# Redesigning an Antibody Fv Against an RTX Toxin-Activating Acyltransferase

The target is an RTX toxin-activating lysine-acyltransferase from Saccharospirillaceae, possibly shown here as a single domain. Enzymes of this family switch on bacterial toxins by attaching fatty acyl chains to their lysines. All structures and binding outcomes below are computed, not measured.

Target sequence: MNTDINSPLAPVPVPQNGQLNLFVALGIVTDLCINHGDYHQLSIEKLIARVLPALQAGQVHIVFDPQSRPLGFASWVLADDNLHAQLTQTPSLAVINNASSVNNMDASNQENQYLWFVDLITPFSSPLPMFHSLKERFAGFSDAWALAGNNTEAADQPRRIW

The binder is an antibody Fv, a heavy-chain and a light-chain variable domain, each numbered sequentially from its first residue.

Starting design: VH: EVQLVQSGAEVKKPGESLRISCKGSGYTFTYSLIEWVRQMPGKGLEWMGDISPSRSYKNYSPSFQGHVTISADKSISTAYLQWSSLKASDTAMYYCARSSGGWGIGFEYWGQGTLVTVSS VL: DIVMTQTPLSLPVTPGEPASISCKSSQSVSDKSDIDQILTWYLQKPGQSPQLLIYWHSNLYSGVPDRFSGSGSGTDFTLKISRVEAEDVGVYYCQNHHGYTFTFGQGTKLEIK

Predicted structure:
């Protein structure tokens, strides 16, 4: 077995219509984060704590260019009325994390659900193709919000995406 | 603190090649895109294209595709704009600018410009 | 192709009075939402490089005075200055960010009369 430390890493194959396995998705997300001016400063422990729960929950959307190269990713949560009101007043990751640890807001609950993007990362290109892809994926939501500054700034203002 | 410093003014003849440069400092060069903008004498701004220095991913305006080459050398934090054969119509001020990733903040920091004059 | 049309092209203003600049994108083939086109405003003062004023339609860039504001959606956007000051003289450009590309408006020259 030969591990060639000096060889360039091979491009990761991108499934045409399939789901990525967890390790491939983690590798893609990590590579996007280490090339991002704010996210690259996270320790390995903090980076994994930031992205792995969303990956395991299937709450990550990865965008690719026409040549199937990873360009960016978004992570998201669905908020109930109470969490949405809290985020509108105090848009922070801590508010989301506290709500997630107390409430499991998944699944068959048909109450109001508000789409909030937690991470929005495009280190190599314009974010607009990612926003277009997200709008298509979340066509059932007339509105979507995000934490401004991708959770690296304290007391950010919420941003409406659409 | 963030600075983009461009190479000096150029006077050239039609048919000559030219490469102008844009050196970034005060930030990690590979974490942002470098944008190129033309301003012809007495005219407005025109976006030419950009590059992600991290991966050399490039986008060109359709008006400039095939007419210029954008490149970068991340080891010296420098982006380049290059012509293989200049035309008189290439006479203009050329700016580089840094755009942030993520939220589409636009072109936050601009170089001082490089005046290119192409005449017989 | 997207064309950005600014009106007016020349805007003489008395100091202390408001100013308003319109920026409209051409009727594109796009039927998509407001996120397909993101609008940004720049000021180029005489003899200087452009400087960022407003991004993503209405967000004021750090250090820009709050007398500047942006509004609009879809294809119609407006930059307003509540009270023009002498330092506001220059050419104002809107910029449409769409897909991987950008398109500038032709510019609006603001001048003191």

The target site combines an acidic and polar helix edge (D31, N35), a loop with an exposed aromatic ring (F124) beside S125 and S126, a helix bearing F131 and K135, and a strand running from R159 to W162. In the starting model, heavy-chain Y31, R55 and Y57 cover the first helix and the loop, heavy-chain W103 reaches toward the strand, and the light chain lies over the second helix. This design is the first incumbent. Each trial alters the current incumbent, and the altered design replaces it only if its predicted binding is better.

## 1. Heavy-chain R55V and W103V

Trial 1 makes two replacements, R55V and W103V, both in the heavy chain. Together they are predicted to weaken binding severely, so the incumbent stays. R55 forms a salt bridge with target D31 and lies against F124, while W103 covers L120, A146, N150, R159 and I161. The model gives no reliable placement for either valine. A likely reason is that valine has neither arginine's charge nor tryptophan's broad aromatic surface, though the pair cannot be separated.

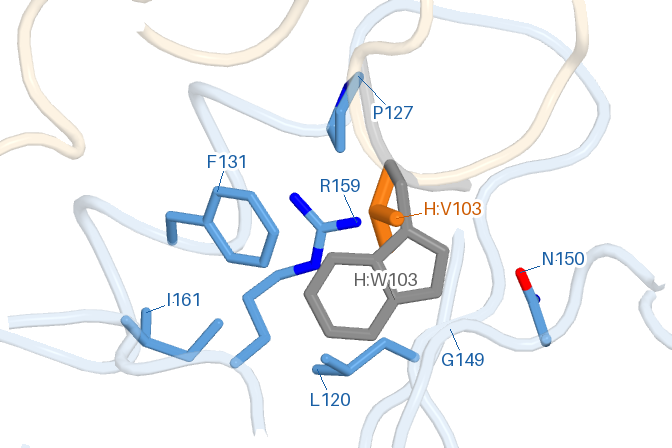
Close-up of heavy-chain W103V near target residues L120, F131, R159 and I161, with the old side chain gray, the new one orange and the target blue. In every panel, a dashed line is a polar contact in that particular model; the text goes by what most predictions agree on, which may be fewer bonds.

## 2. Heavy-chain Y57R and G102R

Trial 2 puts arginine at two heavy-chain positions, Y57R and G102R. Predicted binding is weaker, and the incumbent is kept. Y57 rests on target R69, L71 and F124. R57 still meets L71 and F124 and gains a salt bridge with D65, but it also brings positive charge close to R69, which may offset the gain. R102 pairs with D38. Elsewhere, heavy-chain L33 loses S125 and W103 loses R159.

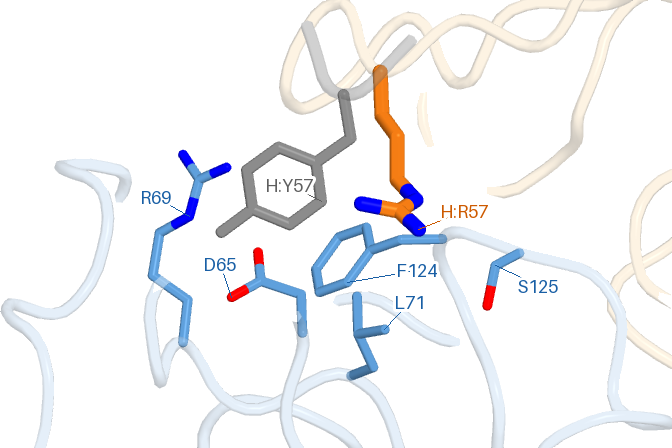
Close-up of heavy-chain Y57R with target residues D65, R69, L71 and F124.

## 3. Heavy-chain Y31H and G101V, light-chain W56Y

Trial 3 combines heavy-chain Y31H and G101V with light-chain W56Y. The set is predicted to be neutral, so the incumbent remains. Y31 hydrogen-bonds to the backbone of target I34 and lies against N35, H36, G37 and H40. H31 loses the hydrogen bond but keeps those four neighbors, perhaps because histidine is also an aromatic ring. V101, like G101, only grazes T122. Y56 retains slight contact with R159, where W56 had also covered F131 and I161.

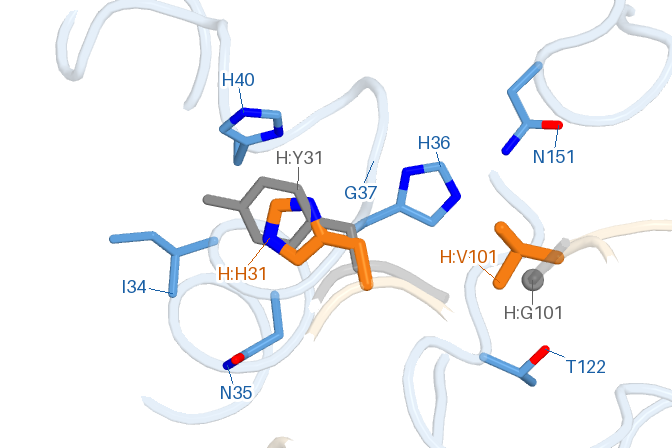
Close-up of heavy-chain Y31H and G101V with target residues I34, N35, H36, H40 and T122.

## 4. Heavy-chain Y31N and light-chain W56I

Trial 4 tests heavy-chain Y31N with light-chain W56I. Predicted affinity falls sharply, and the incumbent stands. Both original residues are aromatic: Y31 lies over the N35 to H40 stretch of the target, and W56 over F131, R159 and I161. Neither new side chain is placed reliably. Both replacements remove an aromatic ring, which may be the common fault, but the trial cannot say which one matters more.

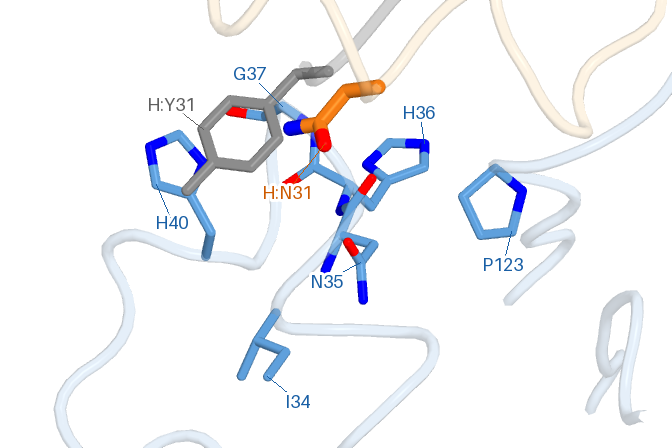
Close-up of heavy-chain Y31N with target residues I34, N35, H36, G37 and H40.

## 5. Light-chain S33I and Y100W

Trial 5 replaces two light-chain residues, S33I and Y100W. The pair is expected to reduce affinity, leaving the incumbent in place. I33 makes fuller contact with target K135 than S33 did. W100 keeps L71 and P129 but loses S125, so the larger ring may fit this spot less well than tyrosine.

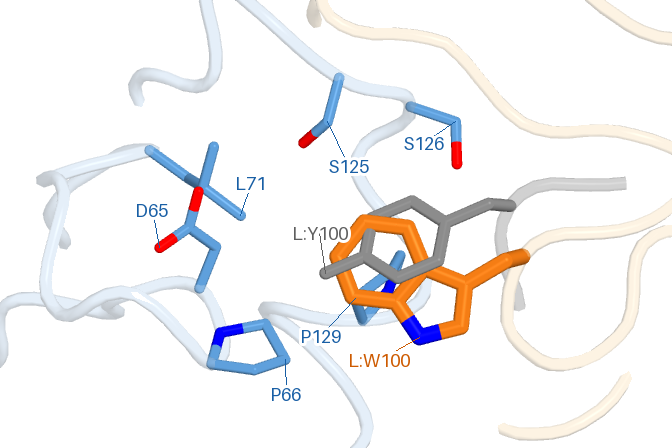
Close-up of light-chain Y100W with target residues L71, S125, S126 and P129.

## 6. Heavy-chain S54D and G102A

Trial 6 joins heavy-chain S54D and G102A. It is predicted to be deleterious, and the incumbent is retained. S54 hydrogen-bonds to target N35 and touches F124; D54 keeps only F124. G102 sits lightly near L120, T122, P127 and F131, whereas A102 lies near H36 and D38 in a shifted pose. Heavy-chain Y57 gains a hydrogen bond to D65 and W103 gains F131, but W103 loses R159 and light-chain D36 loses its hydrogen bond to H132. These mixed changes do not single out a cause.

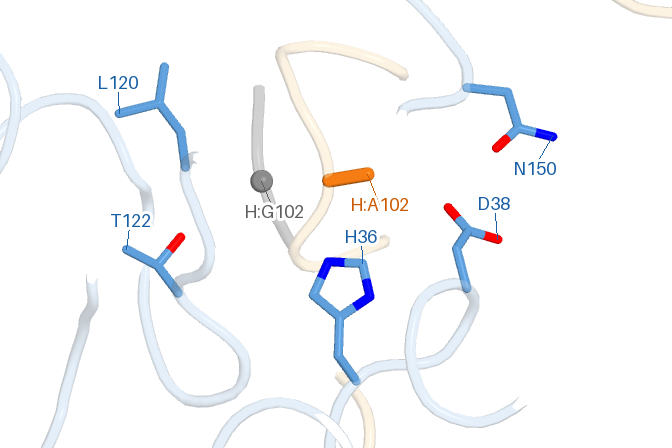
Close-up of heavy-chain G102A with target residues H36, D38, L120 and T122.

## 7. Heavy-chain G101K and light-chain D34I

Trial 7 pairs heavy-chain G101K with light-chain D34I. Predicted binding is stronger, and this design becomes the incumbent. Neither G101K nor the original D34 has steady target contact, but I34 lies against target I161 and also pairs with it backbone to backbone. A nonpolar side chain probably suits that neighbor better than a charged one. Heavy-chain W103 exchanges R159 for F131, light-chain I35 gains H132, and light-chain G99 loses a backbone hydrogen bond to S126.

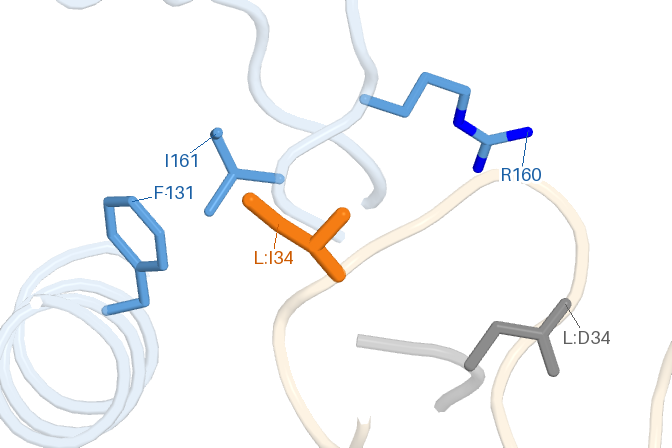
Close-up of light-chain D34I with target residues F131, R160 and I161, the old binder laid onto the new pose.

## 8. Heavy-chain Y57I, light-chain I35N and D36L

Trial 8 makes three replacements: heavy-chain Y57I and light-chain I35N and D36L. The combination is predicted to weaken binding greatly, so the Trial 7 design remains the incumbent. Y57 covers target R69, L71 and F124, I35 sits among F131, H132, K135 and I161, and D36 lightly touches L128 and H132. None of the new residues is placed reliably. Polar asparagine is probably a poor match for I35's largely nonpolar surroundings, but the other two edits may contribute.

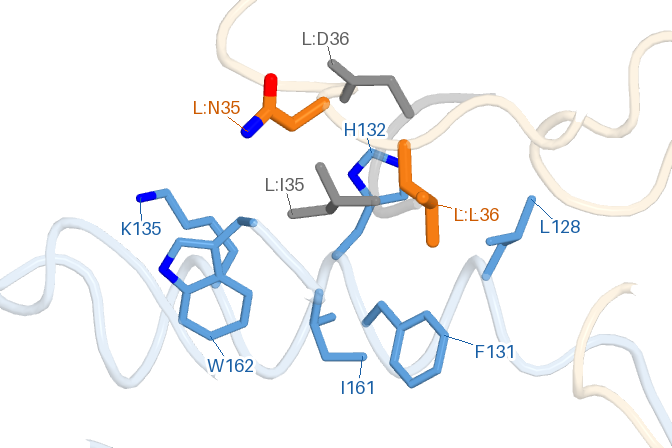
Close-up of light-chain I35N and D36L with target residues L128, F131, H132, K135 and I161, the variant laid onto the earlier design's pose.

## 9. Light-chain Y55V and G99A

Trial 9 changes light-chain Y55V and G99A. Predicted affinity falls, and the incumbent is unchanged. Position 55 has no steady target contact before or after. At position 99 the light contact moves from target S126, L128 and P129 to L128, P129 and H132 as the whole pose shifts. Heavy-chain Y31 and R55 pick up new hydrogen bonds, to H40 and the backbone of N6, while light-chain I35 loses F131. Alanine's extra bulk may disturb a close fit, though this is only a possibility.

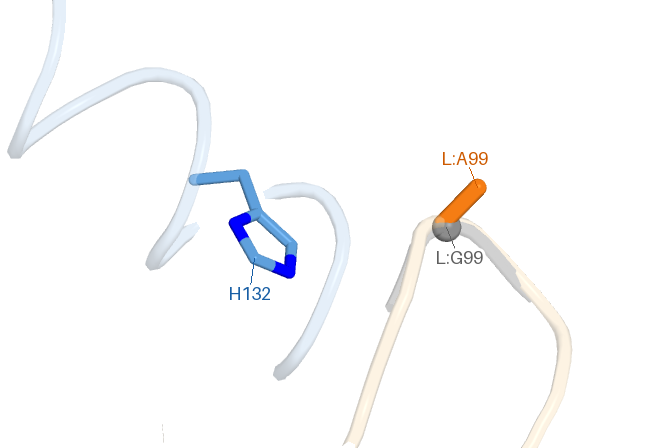
Close-up of light-chain G99A with target residue H132, the old binder laid onto the new pose.

## 10. Heavy-chain R55P and light-chain I34P

Trial 10 introduces two prolines, heavy-chain R55P and light-chain I34P. The result is predicted to be strongly deleterious; the incumbent holds. R55 supplies the salt bridge to target D31, and I34 the backbone pairing and side-chain contact with I161. Neither proline has a trustworthy position in the model. Uncharged proline cannot replace arginine's salt bridge, a probable part of the loss.

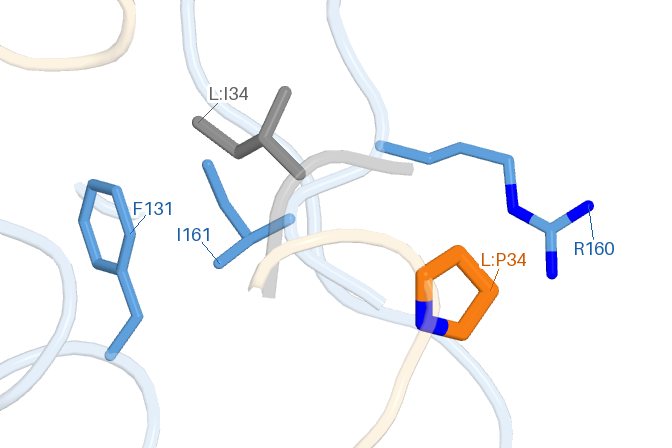
Close-up of light-chain I34P with target residues F131, R160 and I161, the variant laid onto the earlier design's pose.

## 11. Heavy-chain L33I and R55P, light-chain Y55H

Trial 11 combines heavy-chain L33I and R55P with light-chain Y55H. Predicted binding is much weaker, and the incumbent stays. L33 lies against target S125, R55 bridges to D31, and light-chain Y55 has no steady contact. All three new residues lack a reliable placement. Losing the positive charge opposite D31 is again a plausible contributor, but the trial does not isolate it.

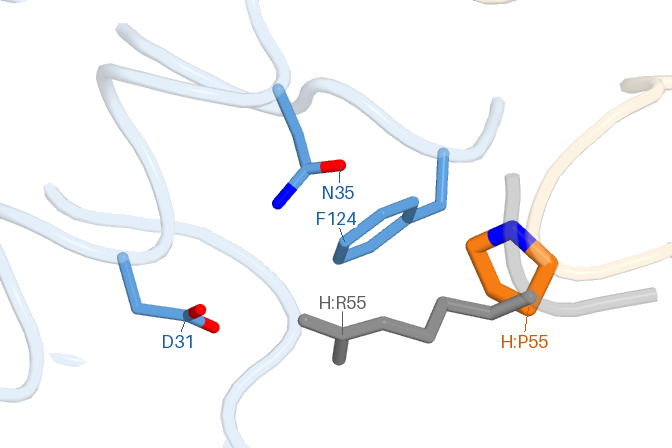
Close-up of heavy-chain R55P with target residues D31, N35 and F124.

## 12. Heavy-chain S54W and light-chain S33W

Trial 12 swaps two serines for tryptophan, heavy-chain S54W and light-chain S33W. This is expected to reduce affinity by a large margin, so the incumbent is kept. The heavy-chain serine hydrogen-bonds to target N35 and touches F124; the light-chain serine touches W162. Neither tryptophan is placed with confidence. Their much greater size may be hard to accommodate at one or both positions.

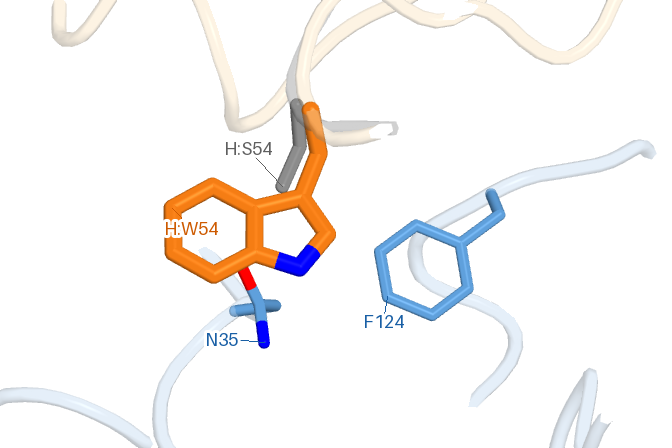
Close-up of heavy-chain S54W with target residues N35 and F124, the variant laid onto the earlier design's pose.

## 13. Light-chain W56Y and Y100M

Trial 13 tests light-chain W56Y with Y100M. The pair is predicted to weaken binding strongly, and the incumbent remains. Y56 still meets target R159, and M100 still meets P129. Heavy-chain W103 and light-chain G99 even gain backbone hydrogen bonds, to R159 and S126, while heavy-chain S54 loses its bond to N35. The contacts do not explain so large a drop.

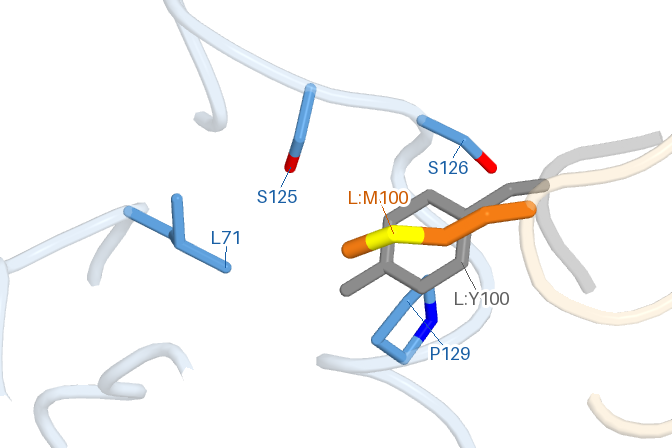
Close-up of light-chain Y100M with target residues L71, S125, S126 and P129.

## 14. Heavy-chain S52A and S99L

Trial 14 makes heavy-chain replacements S52A and S99L. Together they are predicted to be beneficial, and the new design becomes the incumbent. A52 keeps the contact with target F124, and L99 reaches S126 where S99 touched nothing steadily. The larger leucine may help by adding contact surface. There are losses too: heavy-chain S54 gives up N35 and F124, and light-chain I35 gives up H132.

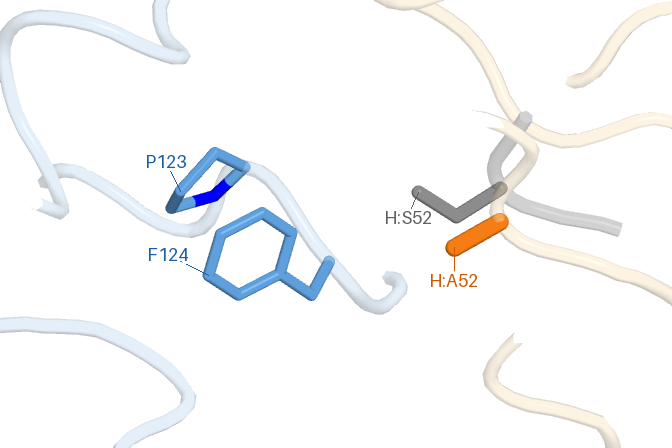
Close-up of heavy-chain S52A with target residues P123 and F124.

## 15. Heavy-chain L33K and light-chain N59R

Trial 15 brings in heavy-chain L33K and light-chain N59R. Predicted binding is weaker, so the Trial 14 design remains the incumbent. L33 contacts target F124 and S125; K33 keeps only S125. R59 merely comes near D156 and P158, and heavy-chain Y57 loses L71. Charged lysine is probably a poorer partner for F124 than nonpolar leucine.

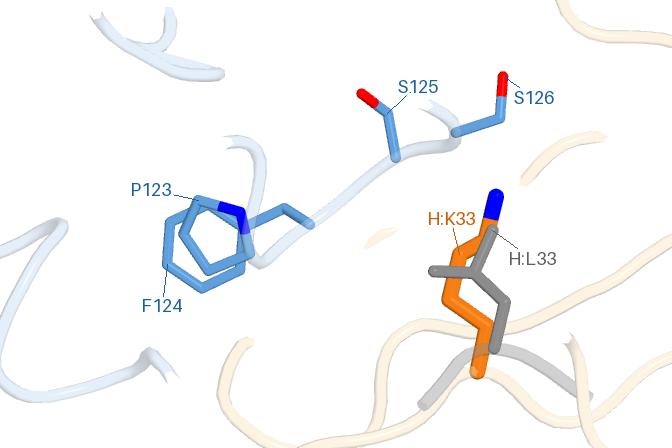
Close-up of heavy-chain L33K with target residues P123, F124, S125 and S126.

## 16. Heavy-chain Y31F and G106A, light-chain Q37N

Trial 16 joins heavy-chain Y31F and G106A with light-chain Q37N. The set is predicted to strengthen binding, and it replaces the incumbent. F31 keeps the aromatic contact with target N35, H36, G37 and H40; the other two positions have no steady contact before or after. The pose shifts: heavy-chain L33 gains S126, S54 regains F124 and W103 gains F117, while light-chain I38 loses L128, W56 loses F131 and H97 loses its hydrogen bond to S126. The contacts alone do not show why the balance is favorable.

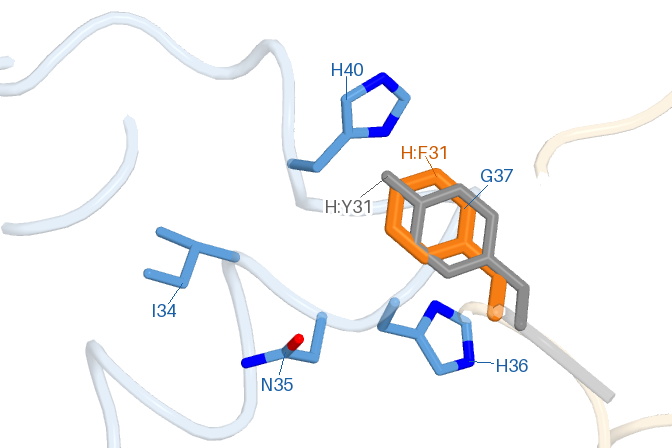
Close-up of heavy-chain Y31F with target residues I34, N35, H36, G37 and H40.

## The overall best design

The Trial 16 design is the overall best, with predicted binding far stronger than that of the starting design. It carries the replacements from Trials 7, 14 and 16.

Final design: VH: EVQLVQSGAEVKKPGESLRISCKGSGYTFTFSLIEWVRQMPGKGLEWMGDIAPSRSYKNYSPSFQGHVTISADKSISTAYLQWSSLKASDTAMYYCARLSKGWGIAFEYWGQGTLVTVSS VL: DIVMTQTPLSLPVTPGEPASISCKSSQSVSDKSIIDNILTWYLQKPGQSPQLLIYWHSNLYSGVPDRFSGSGSGTDFTLKISRVEAEDVGVYYCQNHHGYTFTFGQGTKLEIK

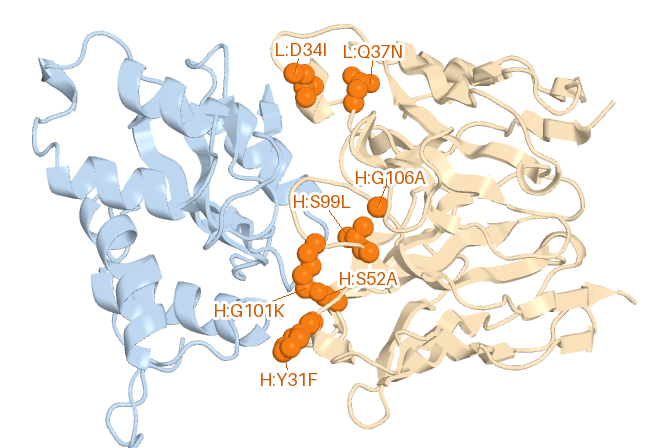
The whole final complex, with the target pale blue, the binder pale orange, and the side chains that differ from the start shown as orange spheres.

## What this target wants from a binder

Every trial changes at least two residues, so these lessons are what the predictions favor, not proven rules for single positions.

On the heavy chain, the predictions favor an aromatic residue at position 31, over target N35 to H40: tyrosine, histidine and phenylalanine all appear in designs that hold or improve, while asparagine appears in a sharp loss. They favor arginine at 55, facing D31, since all three trials that remove it fall badly. Tyrosine at 57, leucine at 33 and tryptophan at 103 also look worth keeping, because every trial replacing them loses. Position 54 seems to want a small, uncharged residue; aspartate and tryptophan both accompany losses. Alanine is acceptable at 52, and leucine at 99 belongs to an improved design.

On the light chain, nonpolar isoleucines at 34 and 35 suit the surface around F131, I161 and W162. Tyrosine at 100 is favored over tryptophan or methionine. Position 56 is less clear, as tyrosine there is neutral in one trial and part of a large loss in another.

The predictions advise against proline at heavy-chain 55 or light-chain 34, bulk at heavy-chain 54 or light-chain 33, and replacement of the glycines at heavy-chain 102 and light-chain 99. A new salt bridge is not enough by itself: the arginines of Trial 2 gain two, yet predicted binding still weakens.